The target is the sulfurtransferase complex subunit TusB from Alteromonas.

Target sequence: MLILITHPHLSSADKSLLSATIKQSTFVAVVCIGDGVYAPMLNHALFEALLTSTTGNIELCALKDDMATRGANSVQGIKPISNQDFAVLSSAHQQWVTL

Starting binder: SMSHEEIADIIIKVIKENGGKLSKEELAKKLGKEIEKYMKENGYDDSDDLITAHEFIVVAINYSLEEFEEYVKSLDN

Predicted starting complex, target first:
């Protein structure tokens, strides 16, 4: 499953969805895009919980160009990816959810 | 923001120029790069445009150009 984060602030419903992915057996990629690149720093506890998931089925990414344009701080465990990397990642998933 | 036609035109041009020469993964990478280049050159930075462009890329690499064009038209109706 591919989960796109496009806003810096997450609703309670969004947080519940992300927290539920910790319990899933399927591979989940979370990609922060646009203003969503601020979300890891603004929701540190949630992203830390996702990062420390024991299943190892969750990948946390952010578009590096969007981070650079916005001056967003890198957050440990969030992989900066290129737009080419994102195109490959998005083509590998059957389900797509935008928050 | 970019129109659906504007995004689609970029994708169609790249596929026609590289048709049958690239693997699906190589084509996805090239399309992502060309979208990024176009957005930077024209001052587009809207995440909705980027998301739409990547949705279009996924359709375009998995279906024929005719099917892709039909998909894009369906979004405007």
């Amino acid at each position: 499953m591919l989960i796109l984060i496009t806003h810096p602030h997450l609703s309670s419903a969004d947080k519940s969805l992300l927290s539920a992915t910790i319990k899933q057996s399927t591979f989940v990629a979370v990609v922060c895009i646009g203003d969503g690149v601020y979300a890891p720093m603004l929701n540190h506890a949630l992203f830390e919980a996702l990062l420390t998931s024991t299943t190892g089925n969750i990948e946390l990414c952010a578009l590096k160009d969007d981070m650079a344009t916005r001056g967003a701080n890198s957050v440990q465990g969030i992989k900066p990816i290129s737009n080419q990397d994102f195109a490959v990642l998005s083509s590998a998933h059957q389900q797509w959810v935008t928050l | 923001s970019m129109s659906h036609e504007e995004i689609a035109d970029i994708i169609i041009k790249v596929i026609k120029e590289n048709g049958g020469k690239l693997s699906k993964e190589e084509l996805a990478k090239k399309l992502g790069k060309e979208i990024e280049k176009y957005m930077k050159e024209n001052g587009y930075d809207d995440s909705d445009d980027l998301i739409t462009a990547h949705e279009f890329i996924v359709v375009a690499i998995n279906y024929s150009l005719e099917e892709f064009e039909e998909y894009v038209k369906s979004l405007d109706n």

All structures and outcomes here were computed, and binding was never measured.

## Variant 1: S47Y

Ser47, in the binder's third helix, only grazed the target's Ile33 and Gly34. With tyrosine there, the design ranked worse. It could not be placed reliably on the target, perhaps because the ring was too bulky for this spot.

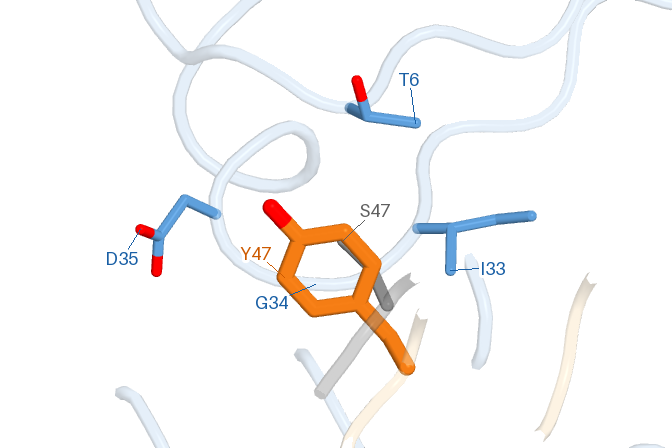
S47Y beside target Ile33 and Gly34, with the old side chain gray, the new one orange and target residues blue. The close-ups each come from a single predicted structure, whose polar contacts are dashed; the text goes by what most predictions agree on, which may be fewer bonds.

## Variant 2: L50K and H54E

Binder Leu50 rested against target Leu63, while His54 hydrogen-bonded to target Asn83 and lay against Phe86 and Ala87. The modelled interaction got weaker, and the binding mode became uncertain. Charges may suit this largely nonpolar patch poorly, though neither mutation was tested alone.

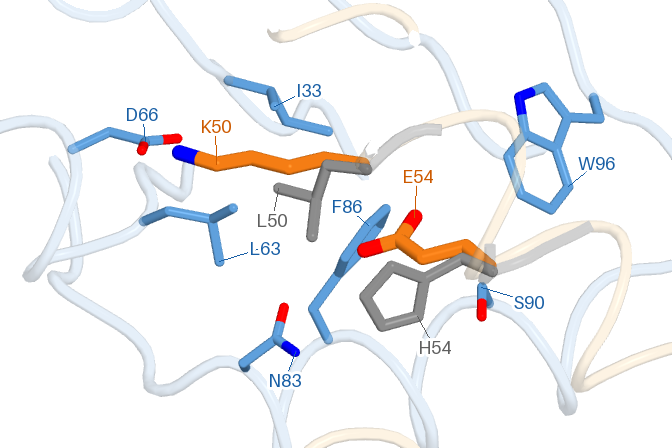
L50K and H54E, overlaid on the earlier pose, near target Leu63, Asn83 and Phe86.

## Variant 3: E36D and I51Y

Binder Glu36 touched target Asn83 and sat near the like-charged Asp65; Ile51 contacted target Leu4. Predicted affinity decreased, and no dependable pose emerged. Aspartate kept the negative charge with less reach and tyrosine added bulk, so either could have been responsible.

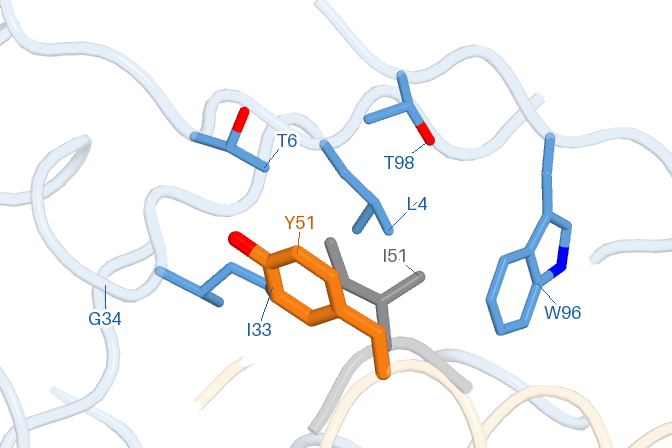
I51Y among target Leu4, Ile33 and Trp96.

## Variant 4: K33E

Lys33, in the binder's second helix, lay against target Gln84. Reversing its charge made the design rank worse and left its placement unclear. One possibility is that another acid was unwelcome on a helix already bringing Glu36 close to target Asp65.

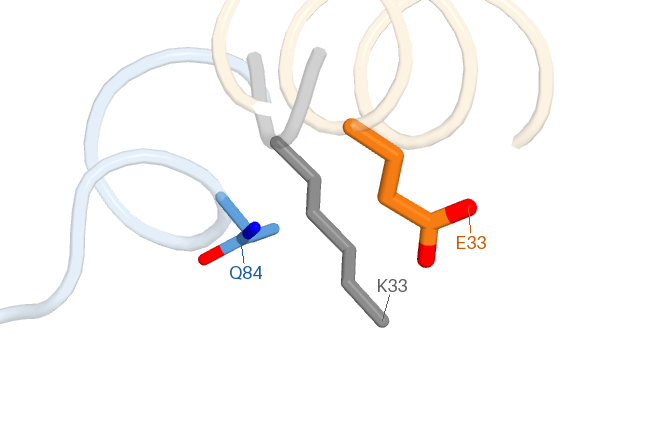
K33E next to target Gln84.

## Variant 5: K33I

The same lysine, the neighbor of target Gln84, became isoleucine. The modelled interface deteriorated, with no trustworthy pose. A branched, wholly nonpolar side chain may be a poor partner for glutamine.

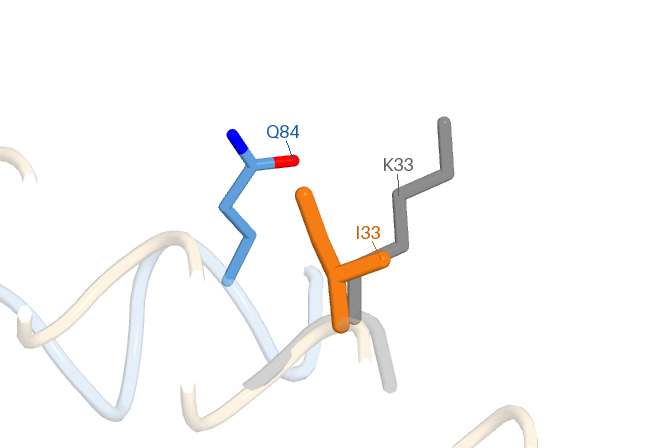
K33I next to target Gln84.

## Variant 6: K29H and E36V

Binder Lys29 spanned target Gln84 and Val88, and Glu36 met target Asn83 near Asp65. The pair ranked worse and gave no convincing complex. Valine removed a possible charge repulsion, but both replacements were shorter and may have fallen short of the target.

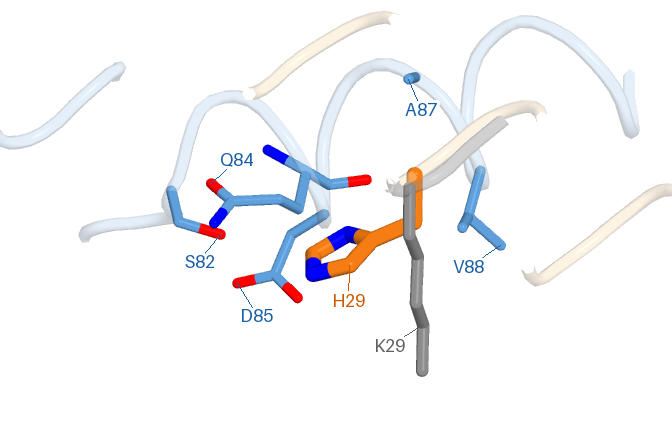
K29H, overlaid on the earlier pose, near target Gln84 and Val88.

## Variant 7: K40F

Binder Lys40 formed a salt bridge with target Asp65. Phenylalanine in its place lowered predicted affinity, and the pose became unreliable. An uncharged ring cannot form that bridge, which is the likeliest explanation.

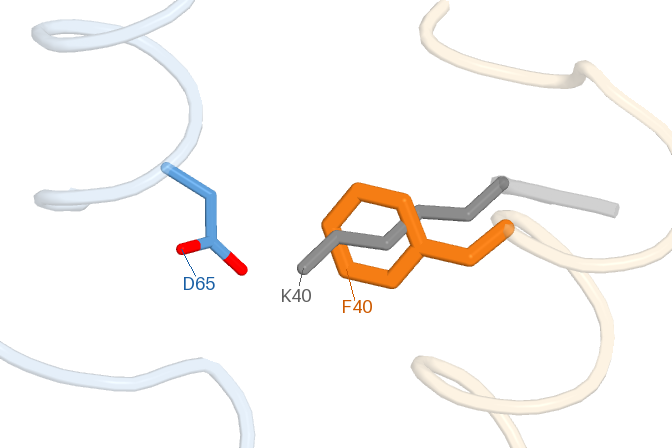
K40F beside target Asp65.

## Variant 8: E25I and L50Y

Binder Glu25 leaned on target Val88, and Leu50 on target Leu63. The modelled interaction got weaker, without a well-defined pose. Isoleucine seems a reasonable partner for valine, so tyrosine's size and hydroxyl are the more obvious suspects, although the effects were not separated.

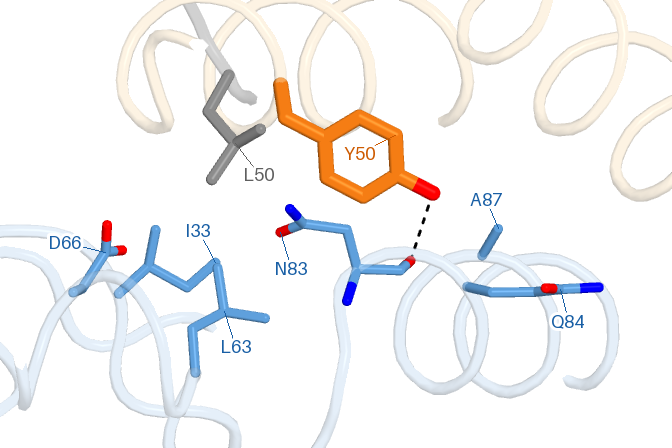
L50Y near target Leu63, Asp66 and Asn83.

## Variant 9: A28Q

The methyl group of binder Ala28 sat against target Ala87. The glutamine variant ranked worse and had no settled placement, leaving the starting design as the running best. Contact between alanines implies closely spaced helices, probably with little room for a longer side chain.

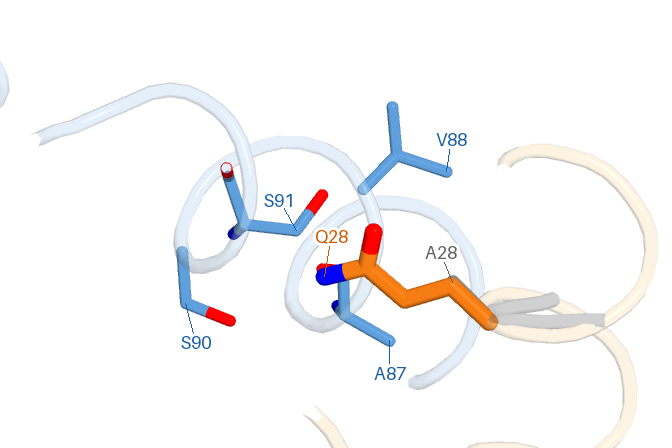
A28Q, overlaid on the earlier pose, facing target Ala87 and Val88.

## Variant 10: D45N and S47I

Asp45, in a binder loop, brushed target Arg70, while Ser47 made only glancing contact with target Ile33 and Gly34. The modelled interface improved, and this variant became the running best.

Ile47 now nestled against Ile33 and Gly34, whereas Asn45 had no lasting target contact. A medium-sized hydrophobic side chain plausibly filled space that serine left empty and tyrosine overfilled. Removing the charge at position 45 may also have contributed.

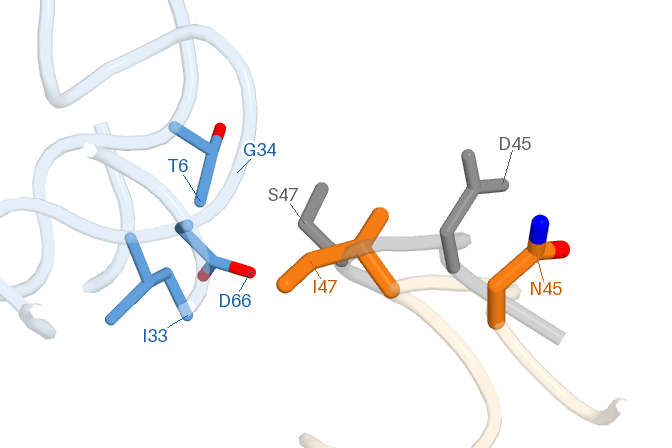
S47I and D45N, with target Ile33, Gly34 and Asp66.

## Variant 11: E25L and L50N

In the new running best, binder Glu25 still touched target Val88, and Leu50 only skimmed target Leu63 and Asn83. Predicted affinity decreased sharply, and no reliable pose remained. Leucine's loose contacts do not account for so large a drop. It may also have supported the binder's own helices, or Leu25 may have been at fault.

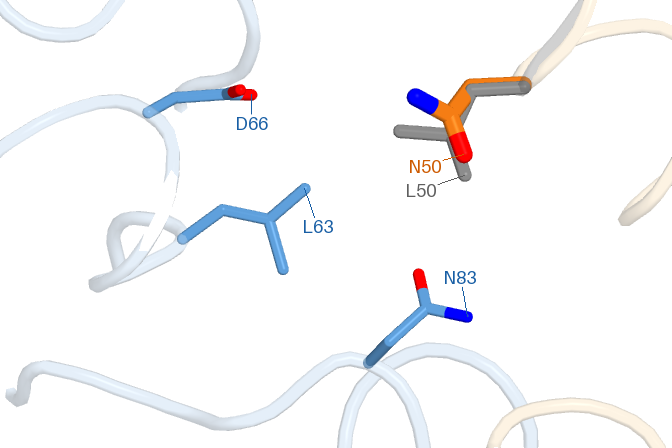
L50N, overlaid on the earlier pose, near target Leu63, Asp66 and Asn83.

## Variant 12: E25R and E36Q

Binder Glu25 contacted target Val88, and Glu36 lay against target Asn83, close to Asp65. The ranking was essentially unchanged, so neither mutation was kept. Arg25 retained the Val88 contact, and Gln36 stayed on Asn83 while hydrogen-bonding to Asp65. Trading a repulsion for a hydrogen bond looks attractive, but the pair brought no net gain.

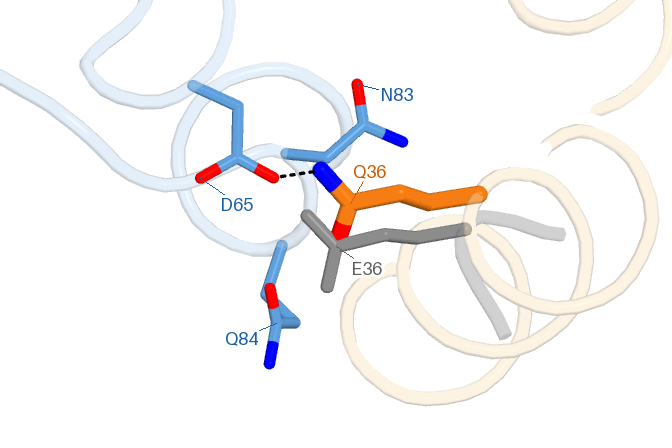
E36Q with target Asp65, Asn83 and Gln84.

## Variant 13: I10V and I11V

Ile10 and Ile11, in the binder's first helix, had no persistent contact with the target. Shortening both to valine made the design rank better, and it became the running best. The valines also stayed clear of the target, so contacts do not explain the gain. A subtle change in the binder's internal packing is possible.

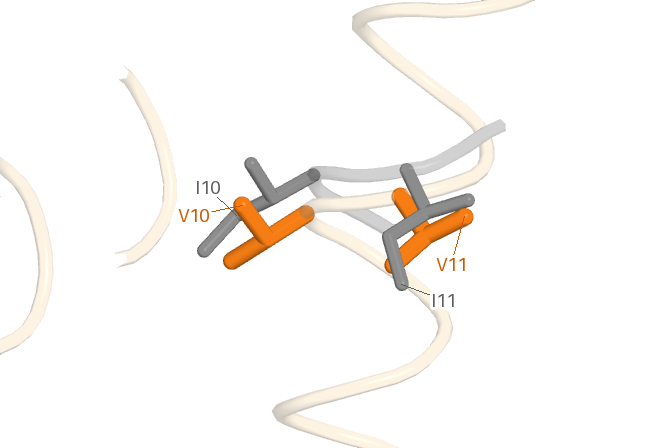
I10V and I11V, with no target residue near enough to show.

## Variant 14: V58K

Val58, in the binder's third helix, rested on target Ser90 and Ser91. With lysine, the modelled interaction got much stronger, and the mutation joined the running best.

Lys58 kept both serine contacts, reached target Trp96 and hydrogen-bonded to the backbone of target Gln94. Binder His54 gained packing and a hydrogen bond with Ser90, and Ile61 settled against Ser91, while Ala28 lost its contact with Ala87. Lysine probably suited the site because its long hydrocarbon stem could lie along tryptophan while its amine reached a backbone carbonyl. The surrounding changes suggest that the helix also seated better.

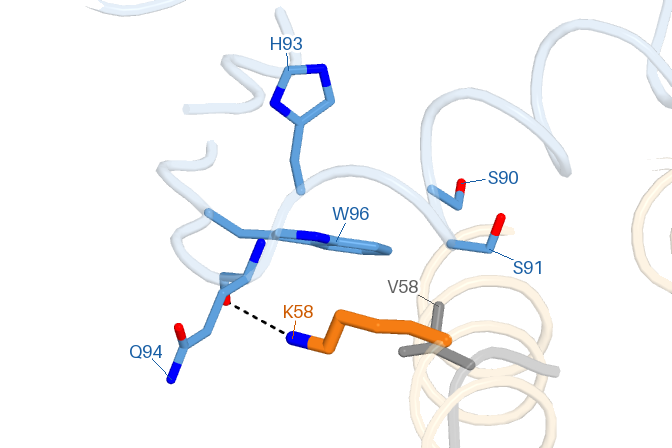
V58K with target Ser90, Ser91, Gln94 and Trp96.

## Variant 15: E55R and I57Q

Binder Glu55 lay against target Trp96, and Ile57 against target Ala87. The modelled interface deteriorated markedly.

Arg55 hardly reached Trp96, and Gln57 made only a faint contact with target Ala13. Binder Leu50 also lost target Phe86, and His54 lost its packing and hydrogen bond with Ser90. The third helix apparently shifted, perhaps through losing a hydrophobic support or through repulsion between Arg55 and the binder's own Lys58.

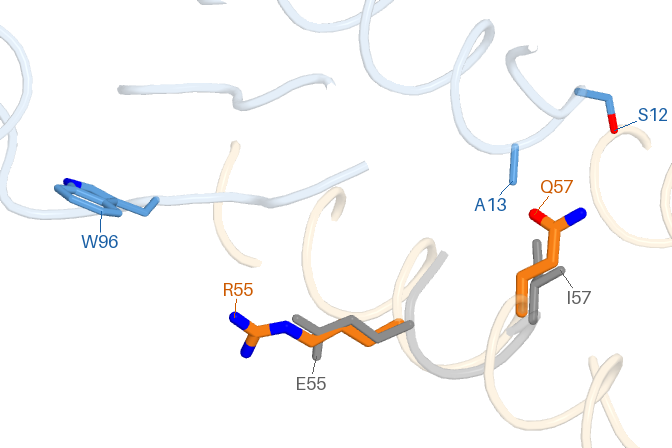
I57Q and E55R with target Ser12, Ala13 and Trp96, the old binder overlaid on the new pose.

## Variant 16: K33H and I61N

Binder Lys33 touched target Gln84, and Ile61 touched target Ser91. Predicted affinity held about level, and the running best stayed. His33 preserved the Gln84 contact, and Asn61 kept Ser91 while adding a hydrogen bond to it. Position 33 may simply need a polar, non-acidic side chain, and the new hydrogen bond may only have replaced one to water.

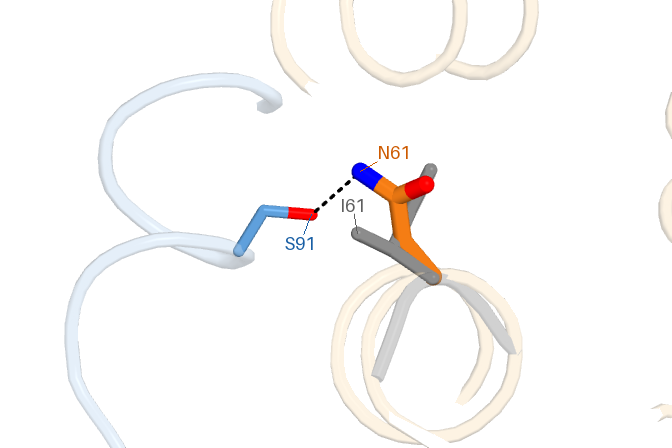
I61N beside target Ser91.

## Variant 17: E25Q and E55N

Binder Glu25 and Glu55 contacted target Val88 and Trp96, respectively. Replacing both with amides left the modelled interaction much as it was, and the mutations were not carried forward. Gln25 and Asn55 kept the same partners, suggesting that neither contact depended on a negative charge.

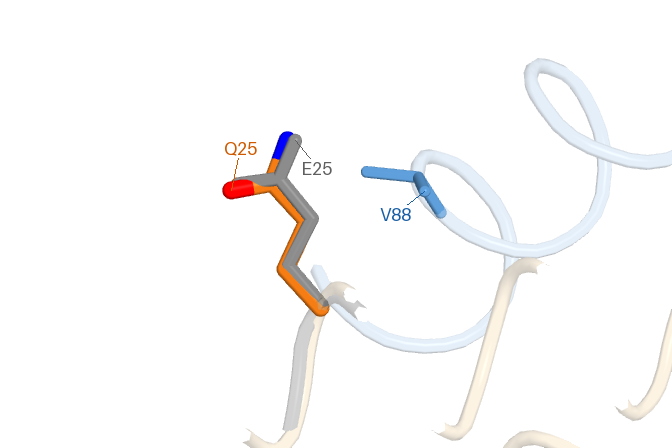
E25Q beside target Val88.

## Variant 18: A28R

Binder Ala28 now sat against target Val88. The arginine variant ranked far worse and lacked a credible pose. As with glutamine, a long side chain probably could not fit between the binder's second helix and the target.

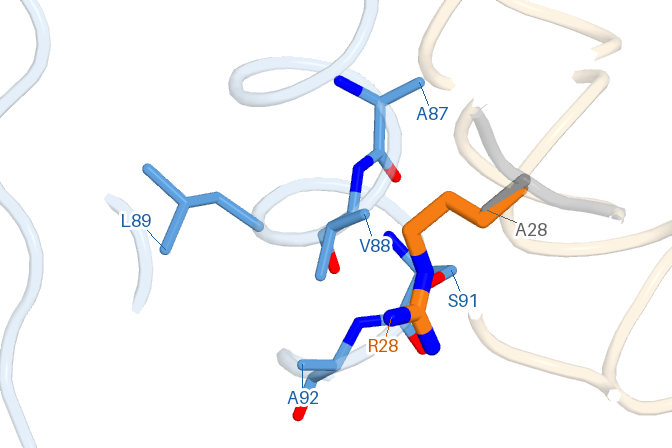
A28R, overlaid on the earlier pose, near target Ala87, Val88 and Ser91.

## The final design

The best design overall was variant 14, carrying I10V, I11V, D45N, S47I and V58K. It ranked far better than the starting binder, and its interface was predicted with confidence.

Final binder: SMSHEEIADVVIKVIKENGGKLSKEELAKKLGKEIEKYMKENGYNDIDDLITAHEFIKVAINYSLEEFEEYVKSLDN

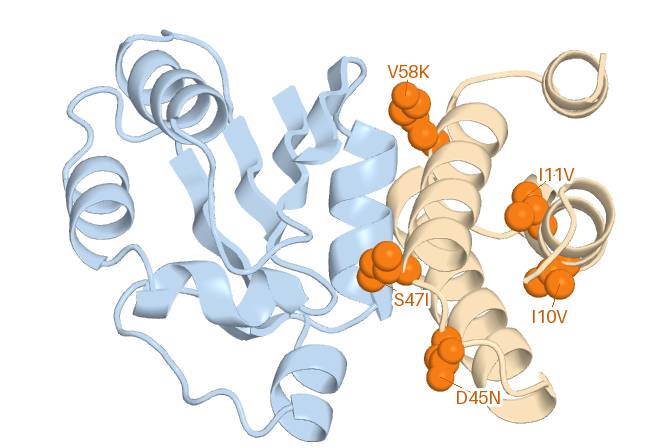
The final complex, with the target pale blue, the binder pale orange and the side chains that differ from the start as orange spheres.

## What the target wants

The predictions favored a binder that gripped the target's Asn83 to Ser91 helix with its own second and third helices. The clearest gain came from binder Lys58, long enough to contact target Trp96 and donate a hydrogen bond to the Gln94 backbone. Nearby, binder His54 hydrogen-bonded to target Asn83 and Ser90. Medium-sized hydrophobic residues appeared to suit the rest of that helix: Ile47 against target Ile33 and Gly34, Leu50 against Phe86, Ile51 against Leu4 and Ile33, and Ile57 against Ala87. Evidence for these came mostly from paired mutations.

On the second helix, the predictions favored a small residue at 28, lysine at 40 for target Asp65, and lysine or possibly histidine at 33. Binder positions 25, 36, 55 and 61 tolerated some polar replacements without net benefit, and the valines at 10 and 11 helped from outside the interface.

The changes to avoid, by the same predictions, were long side chains at 28, tyrosine at 47, glutamate or isoleucine at 33, and loss of the salt bridge at 40. Every variant that replaced Leu50, Ile51, His54 or Ile57 also ranked worse, although each carried a second mutation.